Researcher: The target is the pre-16S rRNA-processing nuclease YqgF from Cyanophyceae: MIYLGFDPGQQKCGVAVMDDDRQLYHHAVVSTEDSLSEILMLCDRYKVEHLIMGDQTAAKTWYDRLKTTFPQLPLTLVDERNSSLEARERYWEMYPPRGLDRLIPKGLRQPEGPIDGIVAILLIERYWQGQISRRRF

The starting nanobody is: QVQLQESGGGLVQPGGSLRLSCAASGTIFSSYVMGWYRQAPGKERELVASISKSDRKFYAESVEGRFTISRDNVKNTLYLQMNSLKPEDTAMYYCRDFDTQSWGQGTQVTVSS

The two are predicted to dock like this:
Amino acid sequence: MIYLGFDPGQQKCGVAVMDDDRQLYHHAVVSTEDSLSEILMLCDRYKVEHLIMGDQTAAKTWYDRLKTTFPQLPLTLVDERNSSLEARERYWEMYPPRGLDRLIPKGLRQPEGPIDGIVAILLIERYWQGQISRRRF
Amino acid sequence: QVQLQESGGGLVQPGGSLRLSCAASGTIFSSYVMGWYRQAPGKERELVASISKSDRKFYAESVEGRFTISRDNVKNTLYLQMNSLKPEDTAMYYCRDFDTQSWGQGTQVTVSS
């Protein structure tokens, strides 16, 4: 089964595409105004079968929009509390520091780019772990 | 409260070209995500092309390189230029506004020799 994770934001959104074997096909940060078009493209390209989204920033608006755009796809809200902190930790696992940067204490290191795409990966993983949002829309 | 009207369909031979138009009325056209869908007999409606608010364009694999989506914000019109048409492109073509979830009535495209 192919999943799309979506982390909505006010200015930028995270997207990720993964399968049941935890294979990552895509992750990116996209401007909020281009995010629907990106989701449309990814759903068509990868034959996505399930939409996963975070339950906080603009979640009601995006839930309604995605449900109407993709009425035949399952859409599940996932609890995204503390996902940004977890994504920062995950960033360094995915992109370990090199050279002298390895001497910088972990709490003082800064990712080179936006982590919202990693948040989208974490949302899919939280769905697999049963961390479903209790919010109802 | 966007109203959409497609035009430009018709009968064309394989390899031919058509340009579909979708006239929109309502709010500012350039603020919307828009796209073209098609539905062949006995099949589900499928996305053909979309255009984002910032003019980023997406095409289904089956039409990539042959179809071009564009819009004219002065005329409030969405276009689909269809080149190198194949019998498999035969379908009813629909315009969609994703912000209001509005659909047009459709225009028939038939590709046959």

Modeller: Every structure and outcome here is computed, so statements about binding are predictions from modelled interfaces, not measurements.

Researcher: Numbering each chain sequentially, the first variant gives the nanobody alanine in place of Ser54 and leucine in place of Phe98. What do the old residues touch?

Modeller: Ser54, in CDR2, hydrogen-bonds to target Asp34, and Phe98, in CDR3, rests against target Leu36, Leu40 and Thr69. The variant is a poorer predicted binder than the start, with no reliable placement on the target. Losing the hydroxyl or reshaping the hydrophobic contact could be responsible.

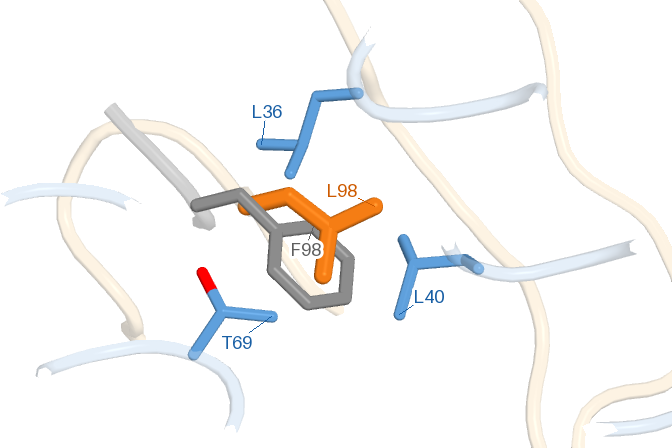
Leucine in place of Phe98 near target Leu36, Leu40 and Thr69, with the old side chain gray, the new one orange and target residues blue. Only one of the repeated predictions is pictured each time, with dashes for its possible hydrogen bonds; some don't hold up in repeat predictions, and the text doesn't count them.

Researcher: What about asparagine in place of Tyr32, in CDR1?

Modeller: Tyr32 has no lasting contact with the target. The edit is predicted to be beneficial, and this variant becomes the running best. Asn32 makes no steady contact either, so the contacts leave the gain unexplained.

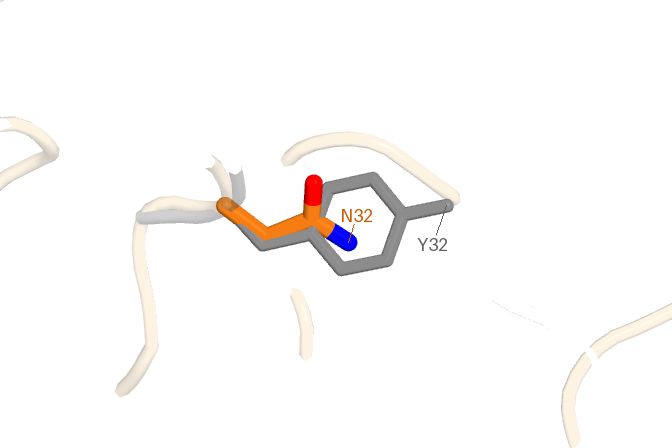
Asparagine in place of Tyr32, with no target residue near enough to draw.

Researcher: How does leucine in place of Lys53 fare, together with proline in place of Phe58?

Modeller: In CDR2, Lys53 lies against target Glu33, and Phe58 against target Met41 and Asp44. The pair underperforms badly in silico and yields no dependable complex. Leucine removes a positive charge beside an acidic patch, while proline removes the aromatic ring and may distort the backbone. Either could matter.

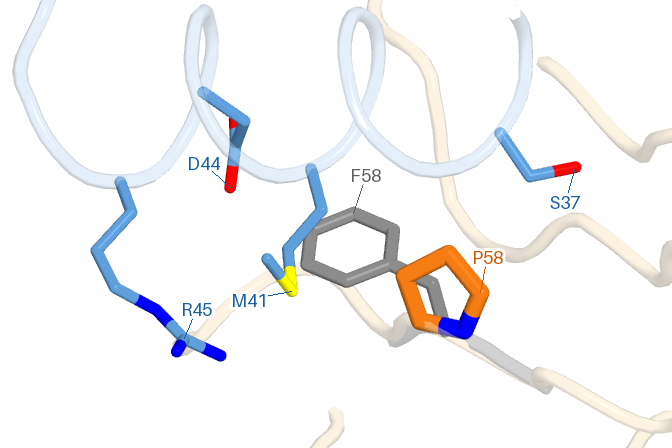
Proline in place of Phe58, overlaid on the earlier design's pose, with target Ser37, Met41, Asp44 and Arg45.

Researcher: And valine in place of Ile51, with threonine in place of Ser52?

Modeller: Both are in CDR2, where Ile51 only grazes target Ser37 and Ser52 hydrogen-bonds to target Asp34. These edits are expected to hurt greatly, and the binding position becomes uncertain. Threonine keeps the hydroxyl, but its methyl may crowd that bond, or valine may support the loop less well.

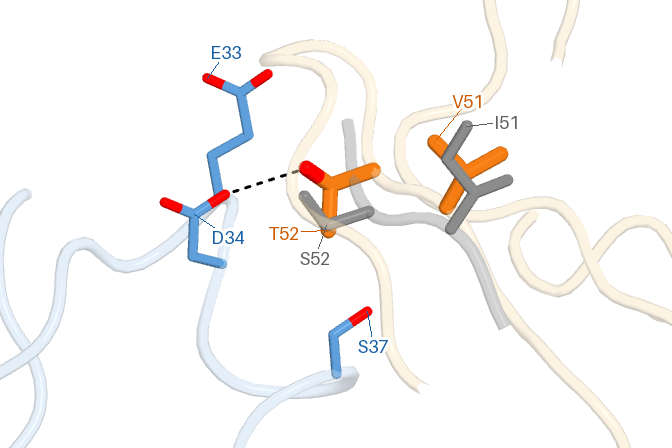
Threonine in place of Ser52 and valine in place of Ile51, with target Glu33, Asp34 and Ser37.

Researcher: Suppose we put tyrosine in place of Ser50 and isoleucine in place of Phe98.

Modeller: Ser50, in CDR2, just brushes target Leu40, which Phe98 also covers. This variant is far inferior by the score, with no convincing pose. A tyrosine ring may be too large for position 50, though the branched isoleucine could also fit poorly.

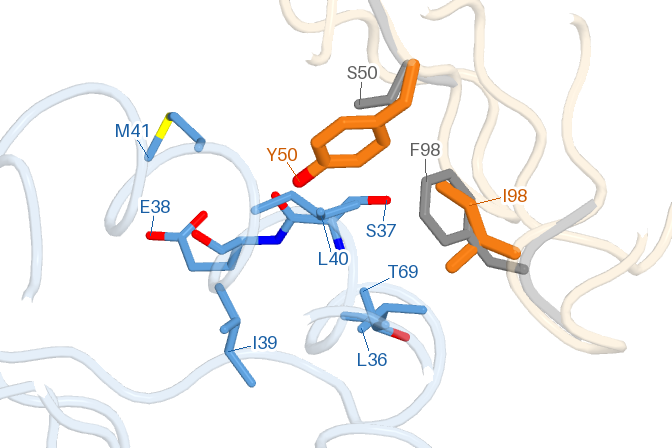
Isoleucine in place of Phe98 and tyrosine in place of Ser50, overlaid on the earlier pose, with target residues including Leu36, Ser37, Leu40 and Thr69.

Researcher: What happens with threonine in place of Ser54 and glutamine in place of Phe98?

Modeller: These again replace a hydrogen-bond partner of target Asp34 and the ring on target Leu36, Leu40 and Thr69. The combination is predicted to be strongly deleterious, and no trustworthy arrangement emerges. A long polar side chain may be unwelcome against the leucines, or threonine may disturb the bond to Asp34.

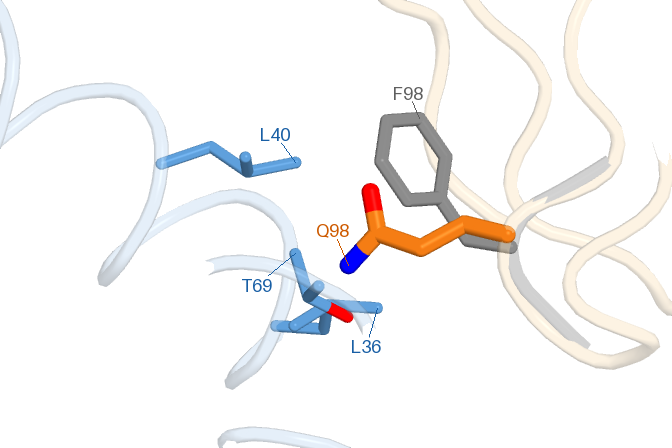
Glutamine in place of Phe98, overlaid on the earlier pose, with target Leu36, Leu40 and Thr69.

Researcher: Take tyrosine in place of Lys53 and tryptophan in place of Phe58.

Modeller: Lys53 meets target Glu33, and Phe58 meets target Met41 and Asp44. The result is a much poorer predicted binder that finds no settled position. The lysine's charge is gone again, and tryptophan may be too bulky against this helix, but the effects cannot be separated.

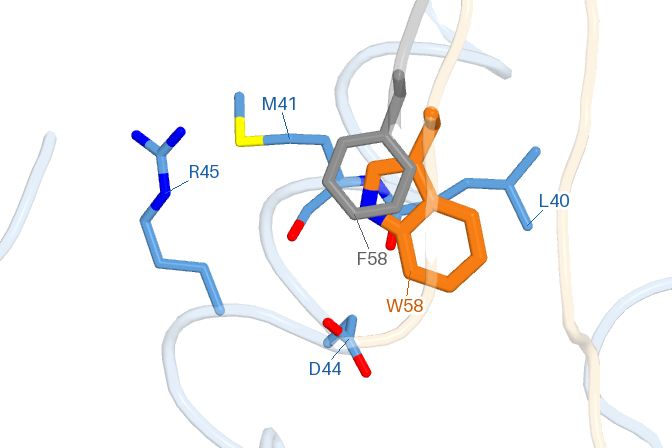
Tryptophan in place of Phe58, with target Leu40, Met41, Asp44 and Arg45.

Researcher: How about threonine in place of Ser50 and tyrosine in place of Phe58?

Modeller: Ser50 skims target Leu40, while Phe58 leans on target Met41 and Asp44. This variant outperforms the running best by a wide margin in silico, and both edits carry forward. Tyr58 keeps the ring's contacts and adds a hydrogen bond to Asp44, which framework Leu47 now touches too. Thr50 still only skims Leu40. Tyrosine plausibly suits a surface with methionine beside a carboxylate, though threonine may share the credit.

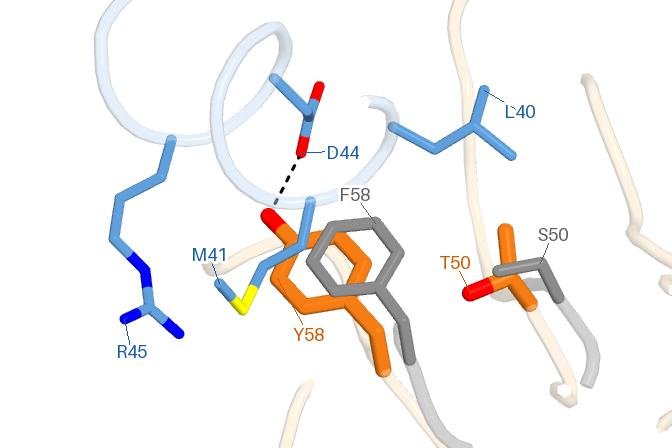
Tyrosine in place of Phe58 and threonine in place of Ser50, with target Leu40, Met41, Asp44 and Arg45.

Researcher: What of leucine in place of Phe98 with phenylalanine in place of Gln101?

Modeller: Phe98 covers target Leu36, Leu40 and Thr69. Gln101, also in CDR3, touches target Thr68 and hydrogen-bonds to Thr69. The edits are expected to hurt substantially, leaving the complex poorly defined. Phenylalanine cannot make glutamine's hydrogen bond, and leucine may also contribute.

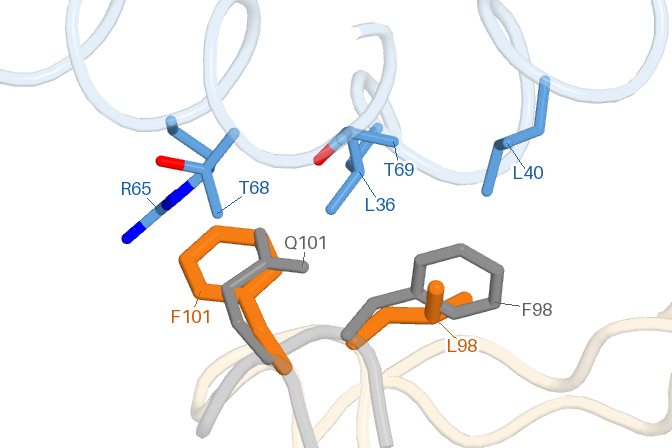
Phenylalanine in place of Gln101 and leucine in place of Phe98, with target Leu36, Leu40, Arg65, Thr68 and Thr69.

Researcher: At those same positions, consider alanine in place of Phe98 and asparagine in place of Gln101.

Modeller: That replaces the same ring on the target's leucines and the same amide at its threonines. The variant is superior by the score and becomes the running best. The nanobody shifts: Ala98 forms a backbone hydrogen bond to target Thr69, and Asn101 touches Thr68. CDR1 Val33 packs against target Leu36 and Ser37, and Leu47 reaches target Met41, while Tyr58 lets go of target Asp44.

Shortening both side chains may allow a different seating that the larger replacements at 98 did not. Neither edit is tested alone.

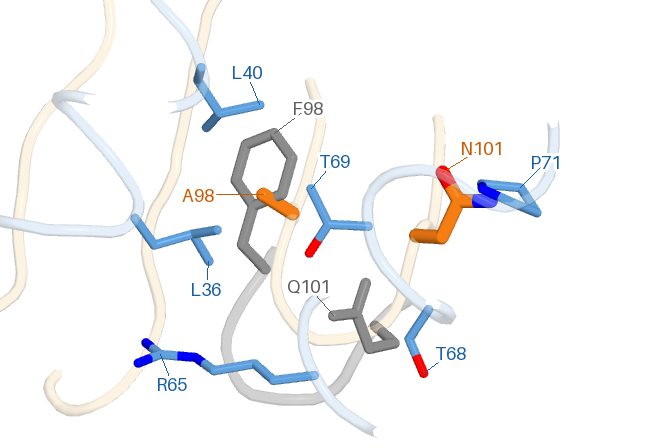
Alanine in place of Phe98 and asparagine in place of Gln101, with target Leu36, Leu40, Arg65, Thr68, Thr69 and Pro71.

Researcher: Next comes tyrosine in place of Arg56, with lysine in place of Arg96.

Modeller: CDR2 Arg56 rests on target Asp34, and CDR3 Arg96 hydrogen-bonds to the backbone of target Thr69. The variant underperforms in silico. Tyr56 still meets Asp34, but Lys96 only grazes target Leu40 and Thr69. Thr50 gains a hydrogen bond to target Ser37 as Ser52 loses one, and Leu47 leaves Leu40. Lysine's shorter reach or the lost charge near Asp34 may outweigh the new contacts.

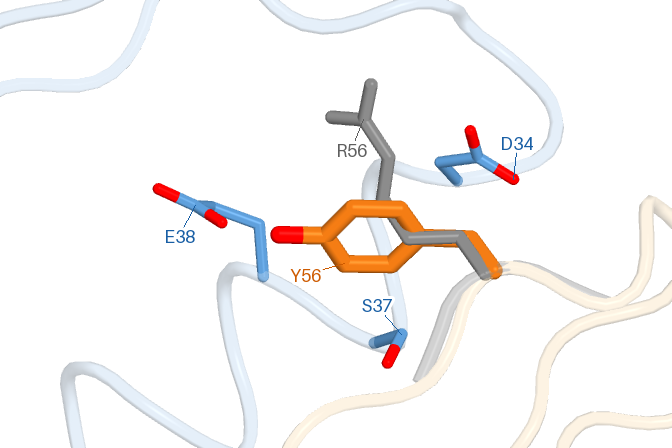
Tyrosine in place of Arg56, with target Asp34, Ser37 and Glu38.

Researcher: What does glutamate in place of Asp99 do?

Modeller: Asp99, in CDR3, forms a salt bridge with target Arg65. The edit is predicted to be neutral, so aspartate stays. Glu99 keeps the bridge, suggesting either acid can reach. Lys53 gains a backbone hydrogen bond with target Glu33 but also comes near the like-charged Arg65, and these may offset each other.

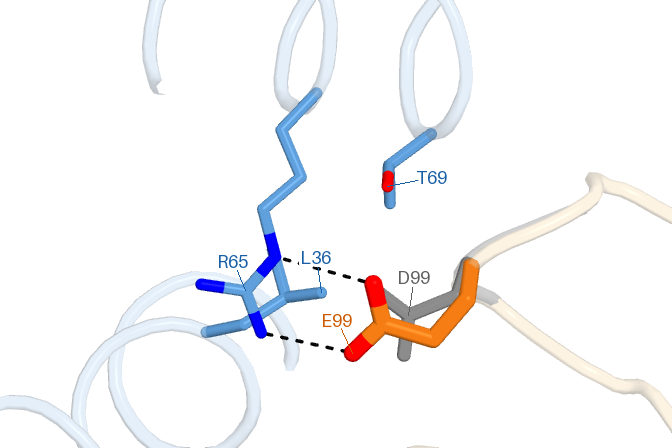
Glutamate in place of Asp99, with target Leu36, Arg65 and Thr69.

Researcher: And leucine in place of Tyr58, plus tryptophan in place of Tyr59?

Modeller: In the shifted pose, Tyr58 lies across target Ser37, Glu38 and Met41 and hydrogen-bonds to Glu38. Its CDR2 neighbour Tyr59 makes a backbone hydrogen bond to target Arg45. The variant is about level by the score, and both tyrosines stay. Leu58 retains only Met41, which Trp59 scarcely reaches. Ala98 gains target Leu40, while Ser52 loses its bond to Ser37. Hydrophobic packing may compensate, so Tyr58's hydroxyl seems dispensable in this pose.

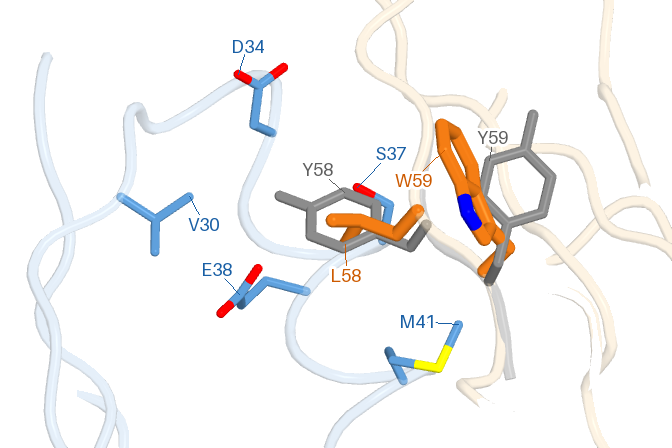
Leucine in place of Tyr58 and tryptophan in place of Tyr59, with target Val30, Asp34, Ser37, Glu38 and Met41.

Researcher: Suppose we have serine in place of Thr50 and glutamine in place of Asn101.

Modeller: Thr50 now sits against target Ser37, and Asn101 against target Thr68. Restoring these starting residues gives a far poorer predicted binder with no secure placement. Both were tolerated alongside Phe98, so the shifted arrangement may depend on threonine's methyl, the shorter amide, or both.

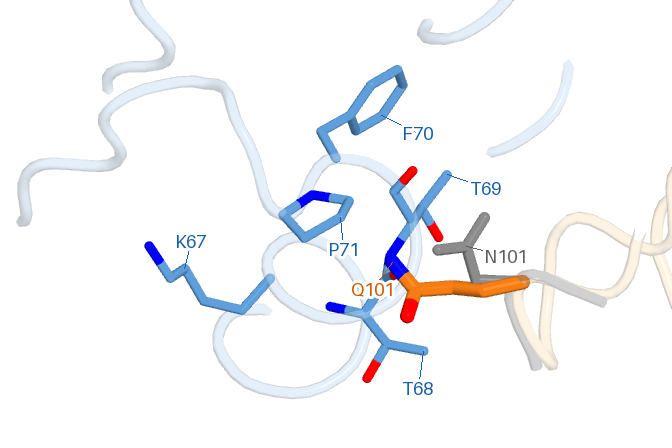
Glutamine in place of Asn101, with target Lys67, Thr68, Thr69, Phe70 and Pro71.

Researcher: How does glutamate in place of Ser54 fare?

Modeller: Ser54 touches target Glu33 and hydrogen-bonds to target Asp34. This edit is predicted to be deleterious. Glu54 still touches Glu33, but brings a negative charge close to it and loses the bond to Asp34. Repulsion and the missing hydrogen bond are the likely causes.

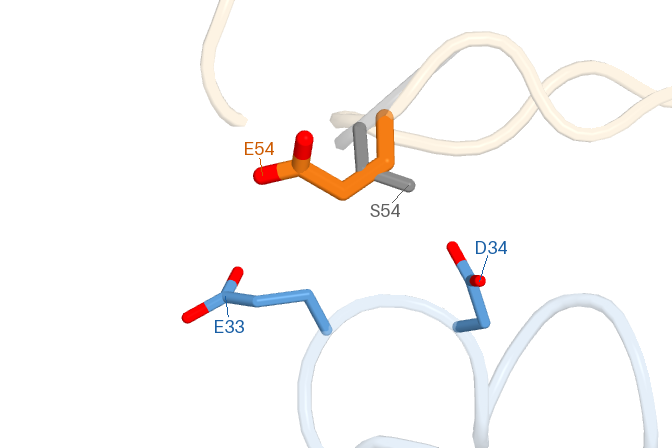
Glutamate in place of Ser54, with target Glu33 and Asp34.

Researcher: What about arginine in place of Thr50?

Modeller: Thr50 is tucked against target Ser37. Arginine is expected to hurt severely, and the nanobody has no reliable position. There is probably too little room against the helix, which would also fit the earlier result with tyrosine here.

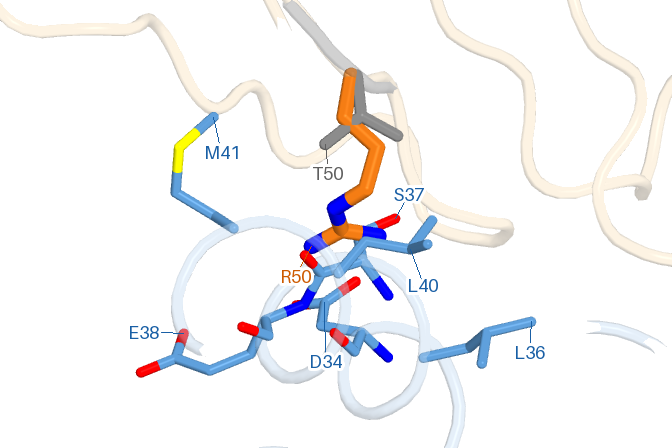
Arginine in place of Thr50, overlaid on the earlier pose, with target Asp34, Leu36, Ser37, Glu38, Leu40 and Met41.

Researcher: Which design is best overall?

Modeller: The one carrying Asn32, Thr50, Tyr58, Ala98 and Asn101. It is a far better predicted binder than the start, with a confidently modelled interface.

Its sequence is: QVQLQESGGGLVQPGGSLRLSCAASGTIFSSNVMGWYRQAPGKERELVATISKSDRKYYAESVEGRFTISRDNVKNTLYLQMNSLKPEDTAMYYCRDADTNSWGQGTQVTVSS

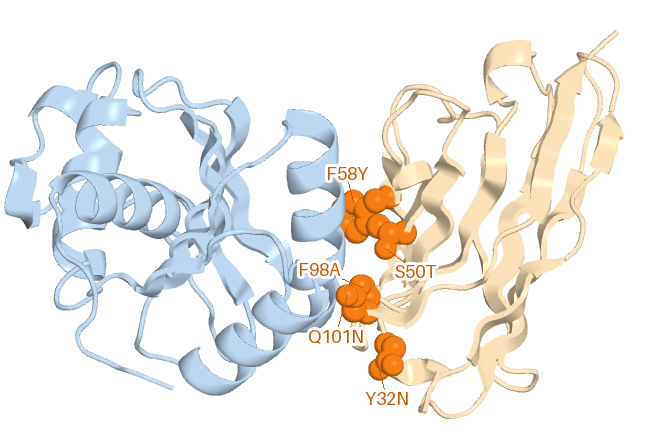
The whole final complex, with the target pale blue, the nanobody pale orange and side chains that differ from the start as orange spheres.

Researcher: What does this target want from a binder?

Modeller: Along the target helix from Glu33 to Arg45, the predictions favor small hydroxyl residues at binder positions 52 and 54 to hydrogen-bond with Asp34, flanked by Lys53 and Arg56. Binder Val33 and Leu47 cover the target's hydrophobic Leu36, Leu40 and Met41, with a compact threonine at 50 against Ser37. Binder position 58 takes tyrosine against Met41, although leucine is tolerated alongside Trp59.

At target Arg65, Thr68 and Thr69, they favor an acid at binder position 99, arginine at 96 to reach the backbone, and the short Ala98 and Asn101 as a pair. Binder Asn32 is also favored, without a contact to explain it.

The clearest things to avoid are a long side chain at binder position 50 and a negative charge at 54. Variants with proline or tryptophan at 58, or leucine, isoleucine or glutamine at 98, are also disfavored, though each carries a second edit that may be responsible.